Side-chain swaps in a minibinder against a CID domain-containing protein

The starting design is a 66-residue minibinder that lays two helices across a helical face of its target, a CID domain-containing protein. All structures and binding changes here are computed, and none has been checked by measurement.

Target sequence: MSSFSESALVKKLSELSSSQQSVQTLSLWIIHHRKHSGLIVKVWHRELKKAKSNRKLTFLYLANDVIQNSKKKGPEFTKDFESVLVDACSHVARGKEAGETRLSKDSGR

Starting design: GREERIRIVRAIIQIIEDEERIVERQLAEAQASGKATDNRKRFLRNSLEAFAFLKRLLEAEEARVL

The two are predicted to dock like this:
Amino acid sequence: MSSFSESALVKKLSELSSSQQSVQTLSLWIIHHRKHSGLIVKVWHRELKKAKSNRKLTFLYLANDVIQNSKKKGPEFTKDFESVLVDACSHVARGKEAGETRLSKDSGR
Amino acid sequence: GREERIRIVRAIIQIIEDEERIVERQLAEAQASGKATDNRKRFLRNSLEAFAFLKRLLEAEEARVL
Repeated sequence: MSSFSESALVKKLSELSSSQQSVQTLSLWIIHHRKHSGLIVKVWHRELKKAKSNRKLTFLYLANDVIQNSKKKGPEFTKDFESVLVDACSHVARGKEAGETRLSKDSGR
Repeated sequence: GREERIRIVRAIIQIIEDEERIVERQLAEAQASGKATDNRKRFLRNSLEAFAFLKRLLEAEEARVL
């Protein structure tokens, strides 16, 4: 597992694709670094707002996977995401244009 | 204002429900095919649980604003 830094997270978010494998791979890395949950959620929220509209939904699927798979390790991600999810979803709603991304069952969009 | 916030929350709920229908269809197909992996089916189920959680947050937000 690579070490945590804000710049590493930003780079990984920029590489995130709509595939299940891409979402699950980043989710595992995020959960491994759960002691940084506050900063991770803050960066995720900021980068979601900057992302192109067709990628914002993929960010939501990432948050979903982190929340569900981190519960057994503690409440930190659920609590931190709760504080930003409504605002994050408003940005997804504003971006409901042609090209909204659905999660594929295989690699790639 | 208050009315604008309610409209936004309801629009978000609609987007989530649209995504839930897609994931529900994907899960039904995976269950019926017999070829989908356990990991695939678990991922789809977890996504539905997460959308249910998010809808509860949005419904609480709607109630707070009303």

On binder helix 1, I8, I12 and I15 lie along the target stretch from C89 to K96, while the binder's E19 and V23 meet target Y61. Helix 2 begins its contacts with N39, R40 and F43 around target Q20 and Q24. It then passes target Y61, N64 and Q68 and ends with L57, L58 and E61 near target E82, L85 and V86.

Each mutant is compared with the template, meaning the best design so far, which at first is the starting design. Swaps always refer to binder positions.

1. According to the prediction, F43T makes the binder far worse at holding the target. In the template, the phenyl ring rests against target Q20, V23, Q24 and D65. With threonine, the binder cannot be placed reliably at all. A short, branched side chain probably cannot span the surface that the ring covers.

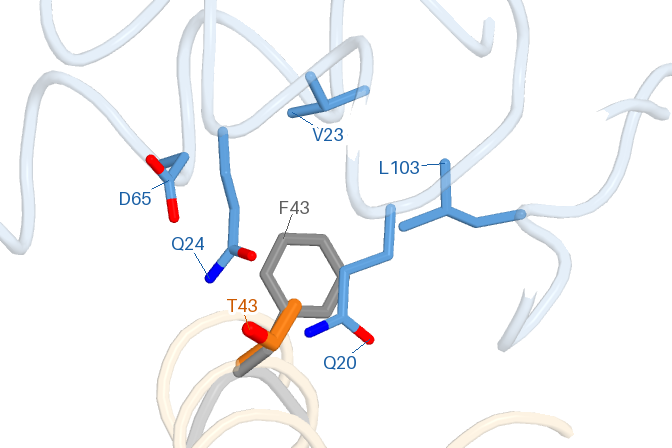
F43T laid onto the template's pose, with the old side chain in gray, the new one in orange, and target residues including Q20, V23, Q24 and D65 in blue. Dashes in these pictures mark polar contacts in a single prediction; the text follows the consensus of the predictions, so the two can differ.

2. Under N39S, predicted binding is impaired. Asparagine hydrogen-bonds to target Q24, whereas serine bonds to target Q20, partly through the backbone. The position stays polar but changes partner, which suggests that the link to Q24 is the more useful one and that serine is too short to make it.

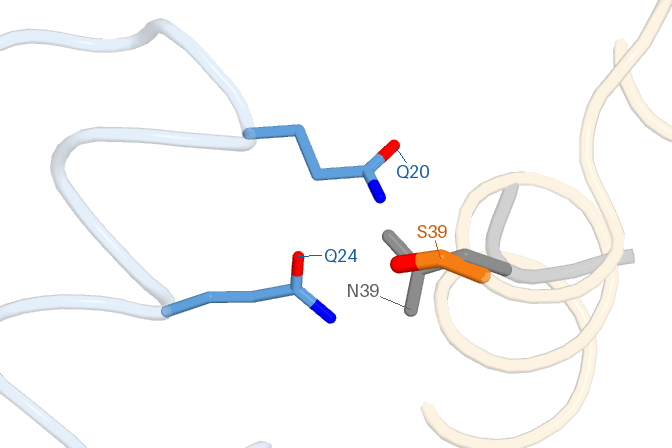
N39S beside target Q20 and Q24.

3. Applied to this binder, I12Y is predicted to be detrimental to binding. Isoleucine sits against target C89 and S90. Tyrosine keeps S90 and reaches target A93, but gives up C89. The ring may be too bulky to settle where the binder and target helices run close together.

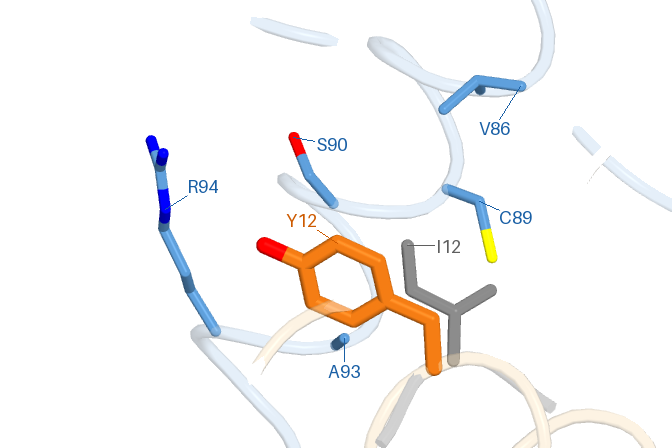
I12Y with target V86, C89, S90, A93 and R94.

4. For the F43H mutant, the computed strength of binding shrinks sharply. No dependable pose emerges to replace the fit of phenylalanine against target Q20, V23, Q24 and D65. Histidine is also flat and aromatic, but it is smaller and more polar, so a ring alone appears to be insufficient here.

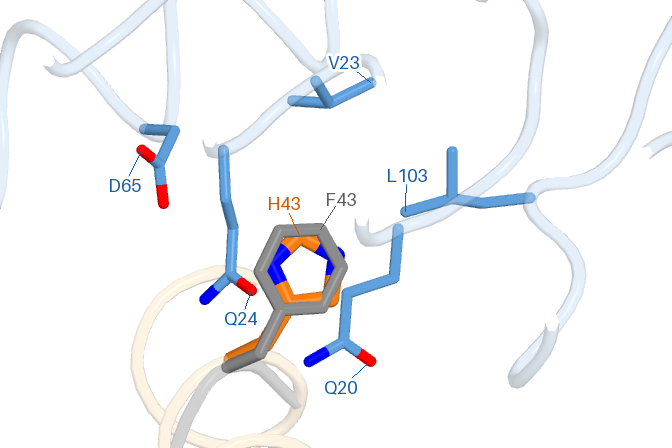
F43H superimposed on the template's pose, near target Q20, V23, Q24 and D65.

5. Relative to the template, R40Q is expected to bind worse. Arginine donates a hydrogen bond to target Q20, and glutamine only grazes that residue. Glutamine can form hydrogen bonds too, so the likely problem is its shorter reach, though the lost positive charge could also matter.

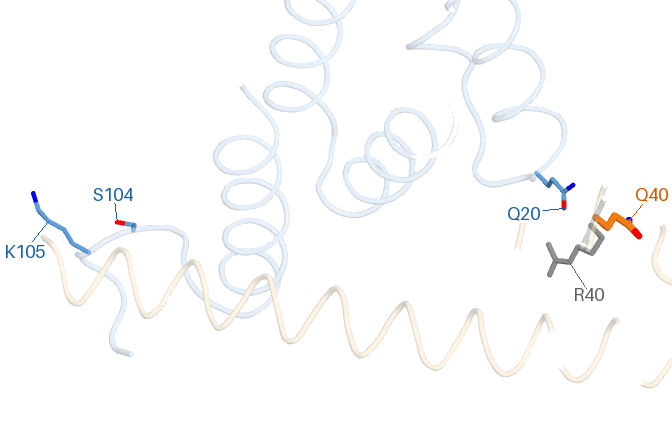
R40Q with target Q20, S104 and K105.

6. The F51L swap severely compromises predicted affinity. Phenylalanine leans on target Y61, while the leucine mutant has no well-defined position on the target. Leucine is still hydrophobic, which suggests that this contact depends on the size and flat face of the ring.

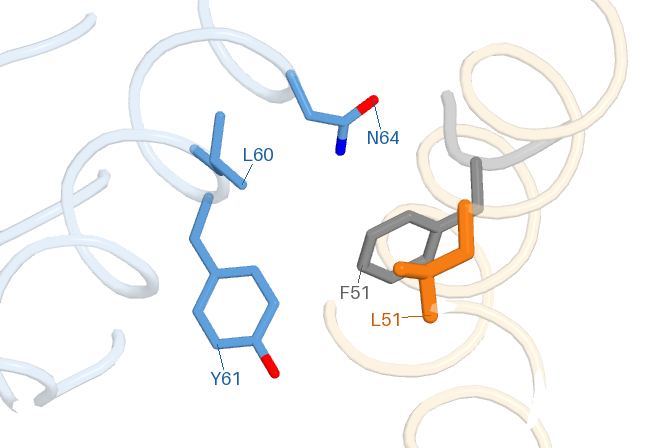
F51L near target L60, Y61 and N64.

7. In the prediction, E19A leaves the binder much less able to hold the target. Glutamate lies against target L57 and hydrogen-bonds to target Y61. Alanine ends up beside target L85 and C89, because the binder adopts a different pose. Hydrogen bonds are directional, and this one may help fix the register of helix 1.

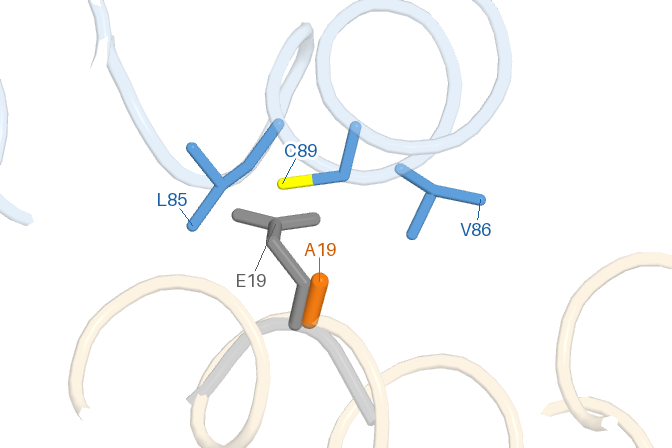
E19A with the old binder laid onto the new pose, beside target L85, V86 and C89.

8. Modelled binding under L54S is improved, and this mutant becomes the template. Leucine contacts target L60, L85 and C89, whereas serine only brushes L85. Elsewhere, binder S47 gains a contact with target Y61, and binder F53 with target L85. Giving up a hydrophobic contact usually costs something, so a plausible reading is that leucine props the surfaces apart and a smaller residue lets its neighbors settle.

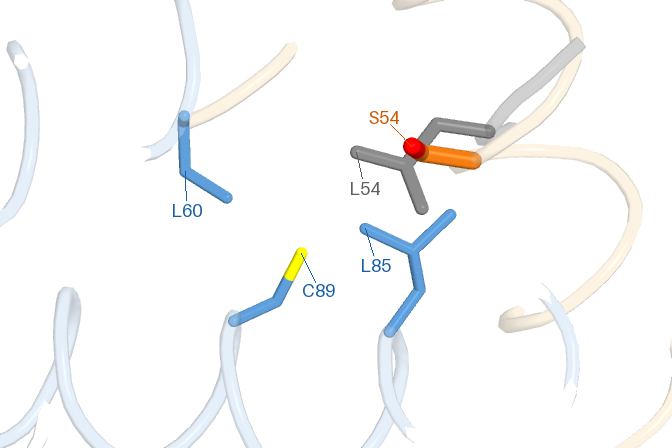
L54S with target L60, L85 and C89.

9. On the new template, N39E is predicted to be highly detrimental. Glutamate still touches target Q24, but the hydrogen bond to it gives way to a backbone hydrogen bond with target Q20. Serine loses the same bond to Q24, which strengthens the case for asparagine. The extra length or the charge of glutamate may add to the cost.

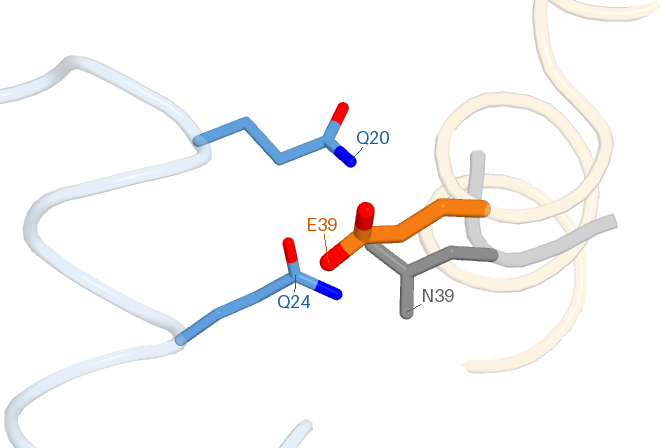
N39E next to target Q20 and Q24.

10. For A50I, the expected strength of binding drops steeply. Alanine fits against target N64 and Q68. Isoleucine leaves Q68 and reaches target L85, and both it and binder N46 form backbone hydrogen bonds with N64. Meanwhile, binder F43 loses target D65, binder N46 loses its hydrogen bond to target N69, and binder F53 loses target T78. Losses on both sides of the swap suggest that the added bulk shifts helix 2.

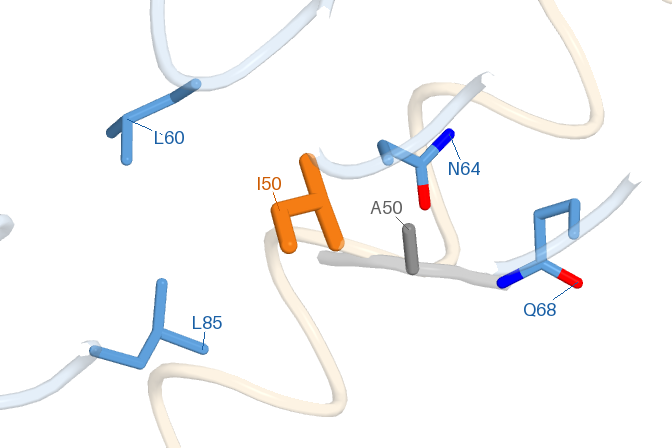
A50I among target L60, N64, Q68 and L85.

11. Compared with the template, F53S is predicted to bind far worse. The ring spans target I67, T78, E82 and L85, while serine makes no lasting contact. Unlike the same substitution at neighboring position 54, this one seems to remove a useful nonpolar surface with nothing gained in return.

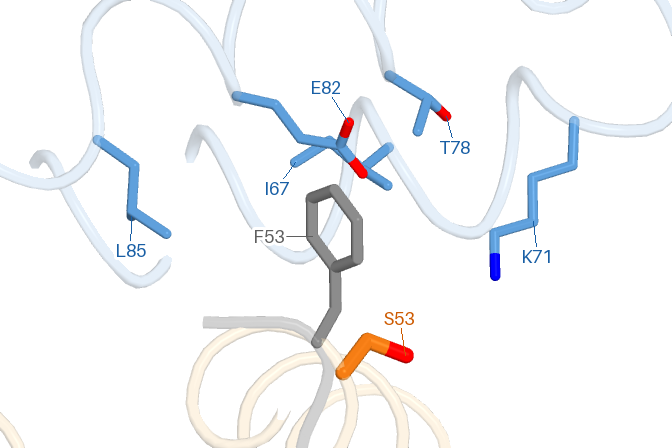
F53S with target I67, K71, T78, E82 and L85.

12. The V9L swap boosts computed affinity and is carried forward, making the template V9L/L54S. Valine has no consistent contact with the target, and the longer leucine just reaches target V86. That may extend the hydrophobic edge of the interface, but so light a touch does not fully explain the gain.

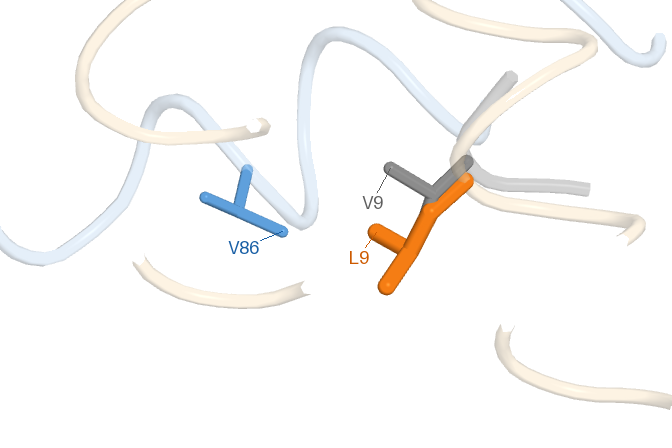
V9L beside target V86.

13. According to the prediction, V23L makes the binder no better or worse at holding the target, so the template stays. Both side chains rest on target Y61. Binder E19 loses its contact with target L57, binder F51 with target L60, and binder F53 with target I67. The contacts do not show why these losses cost so little.

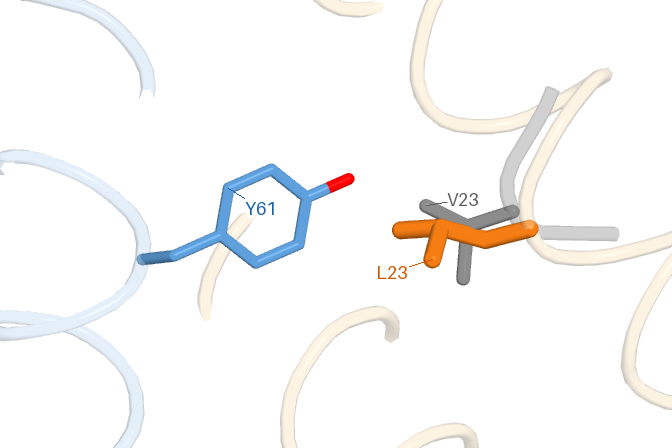
V23L next to target Y61.

14. Under F43I, predicted binding is badly impaired. Once again, removing the phenyl ring from target Q20, V23, Q24 and D65 leaves the binder without a trustworthy placement. Isoleucine supplies hydrophobicity, histidine a ring and threonine a small polar group, and none substitutes. The site appears to want a side chain that is large, flat and nonpolar all at once.

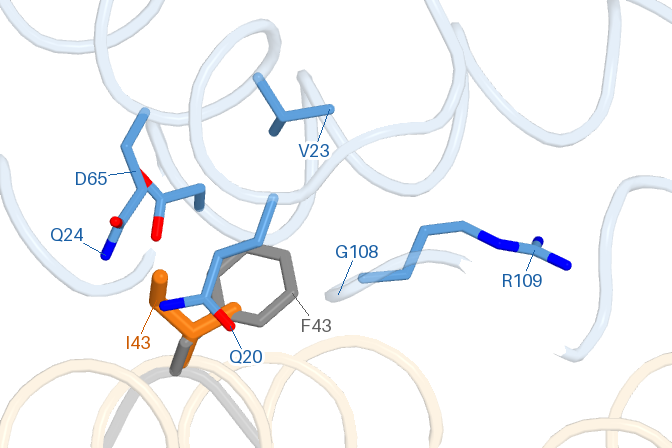
F43I overlaid on the template's pose, with target Q20, V23, Q24 and D65.

15. I12A is predicted to be beneficial for binding, and the template becomes V9L/I12A/L54S. In the preceding template, isoleucine touches target C89, S90 and A93, of which alanine keeps only C89. Binder R7 gains a salt bridge with target E97, and binder I8 gains contacts with target S90 and R94, although binder F51 loses target L60. Taken with I12Y, this suggests that less bulk here lets the start of helix 1 move closer.

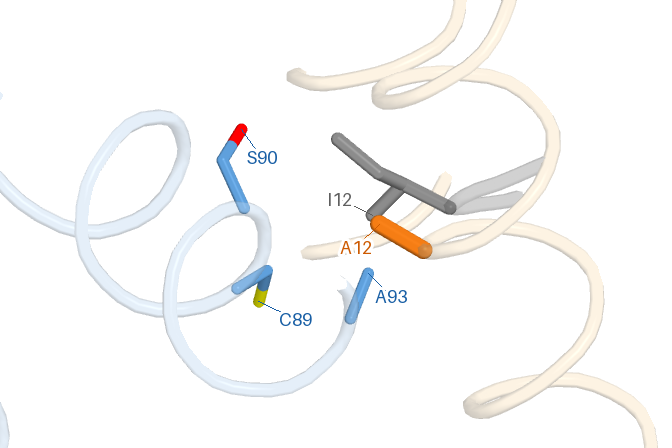
I12A with target C89, S90 and A93.

16. For S47A, the modelled strength of binding persists at about the same level, and the swap is not kept. Serine and alanine both sit against target Y61. The hydroxyl therefore seems to add little, and either small side chain can fill the space.

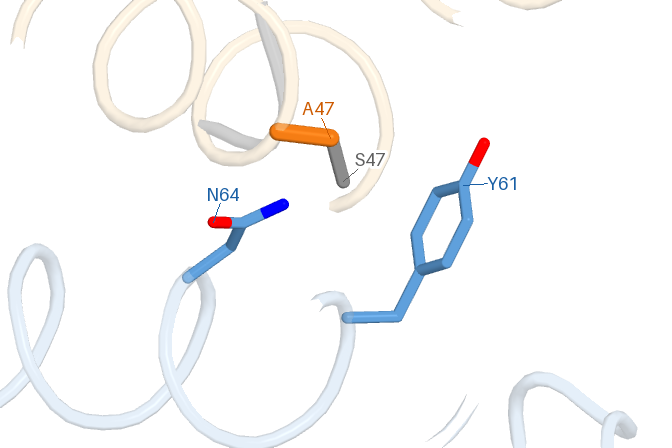
S47A near target Y61 and N64.

17. Relative to the template, A50G is expected to bind about the same, so alanine stays. Glycine only skims target N64 and Q68. Binder N46 gains a hydrogen bond to target D65, and binder S47 a backbone hydrogen bond to N64. Binder E49 trades its hydrogen bond to Q68 for a simple contact, and binder F51 loses N64. These changes may roughly cancel, and the contrast with A50I suggests that the position mainly needs to be small.

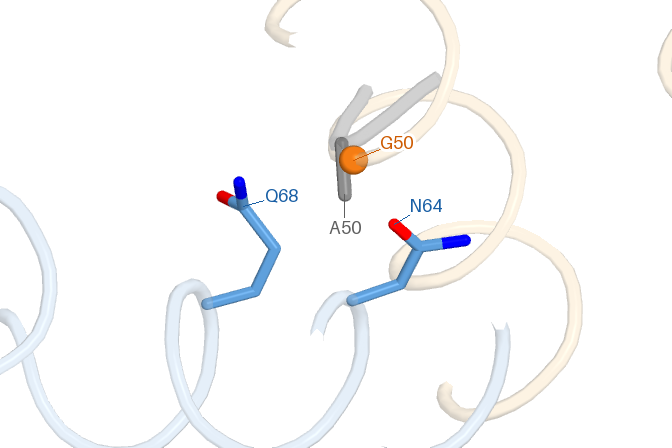
A50G beside target N64 and Q68.

18. The A11L swap leaves predicted affinity about unchanged and is not adopted. Alanine lightly touches target A93 and E97, while leucine makes fuller contact with A93 alone. The position probably lies at the rim of the interface, where a larger side chain fits but adds little.

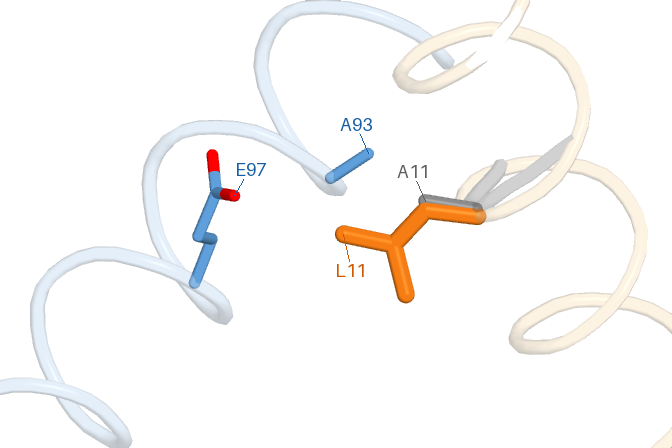
A11L with target A93 and E97.

The best design in the series is V9L/I12A/L54S, which is predicted to bind far better than the starting design and has a confidently modelled interface.

Final design: GREERIRILRAAIQIIEDEERIVERQLAEAQASGKATDNRKRFLRNSLEAFAFSKRLLEAEEARVL

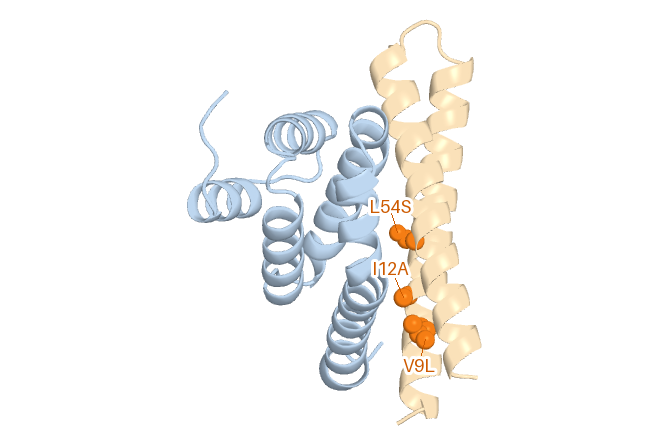
The whole final complex, with the target in pale blue, the binder in pale orange, and the side chains of V9L/I12A/L54S as orange spheres.

For this target, the predictions favor an interface carried by phenylalanines on helix 2. Binder F43 covers target Q20, V23, Q24 and D65, binder F51 meets target Y61, and binder F53 spans target I67, T78, E82 and L85. They also favor polar side chains with the reach to make specific hydrogen bonds: binder E19 to target Y61, binder N39 to target Q24, and binder R40 to target Q20.

Between these anchors, the predictions prefer small binder residues: alanine at 12, serine at 54, and alanine or glycine at 50. Leucine is preferred over valine at 9, while positions 11, 23 and 47 tolerate the swaps tried. They argue against replacing the phenylalanines with smaller residues, disturbing those hydrogen bonds, or adding bulk at 12 or 50, where a larger side chain appears to keep the rest of its helix from seating.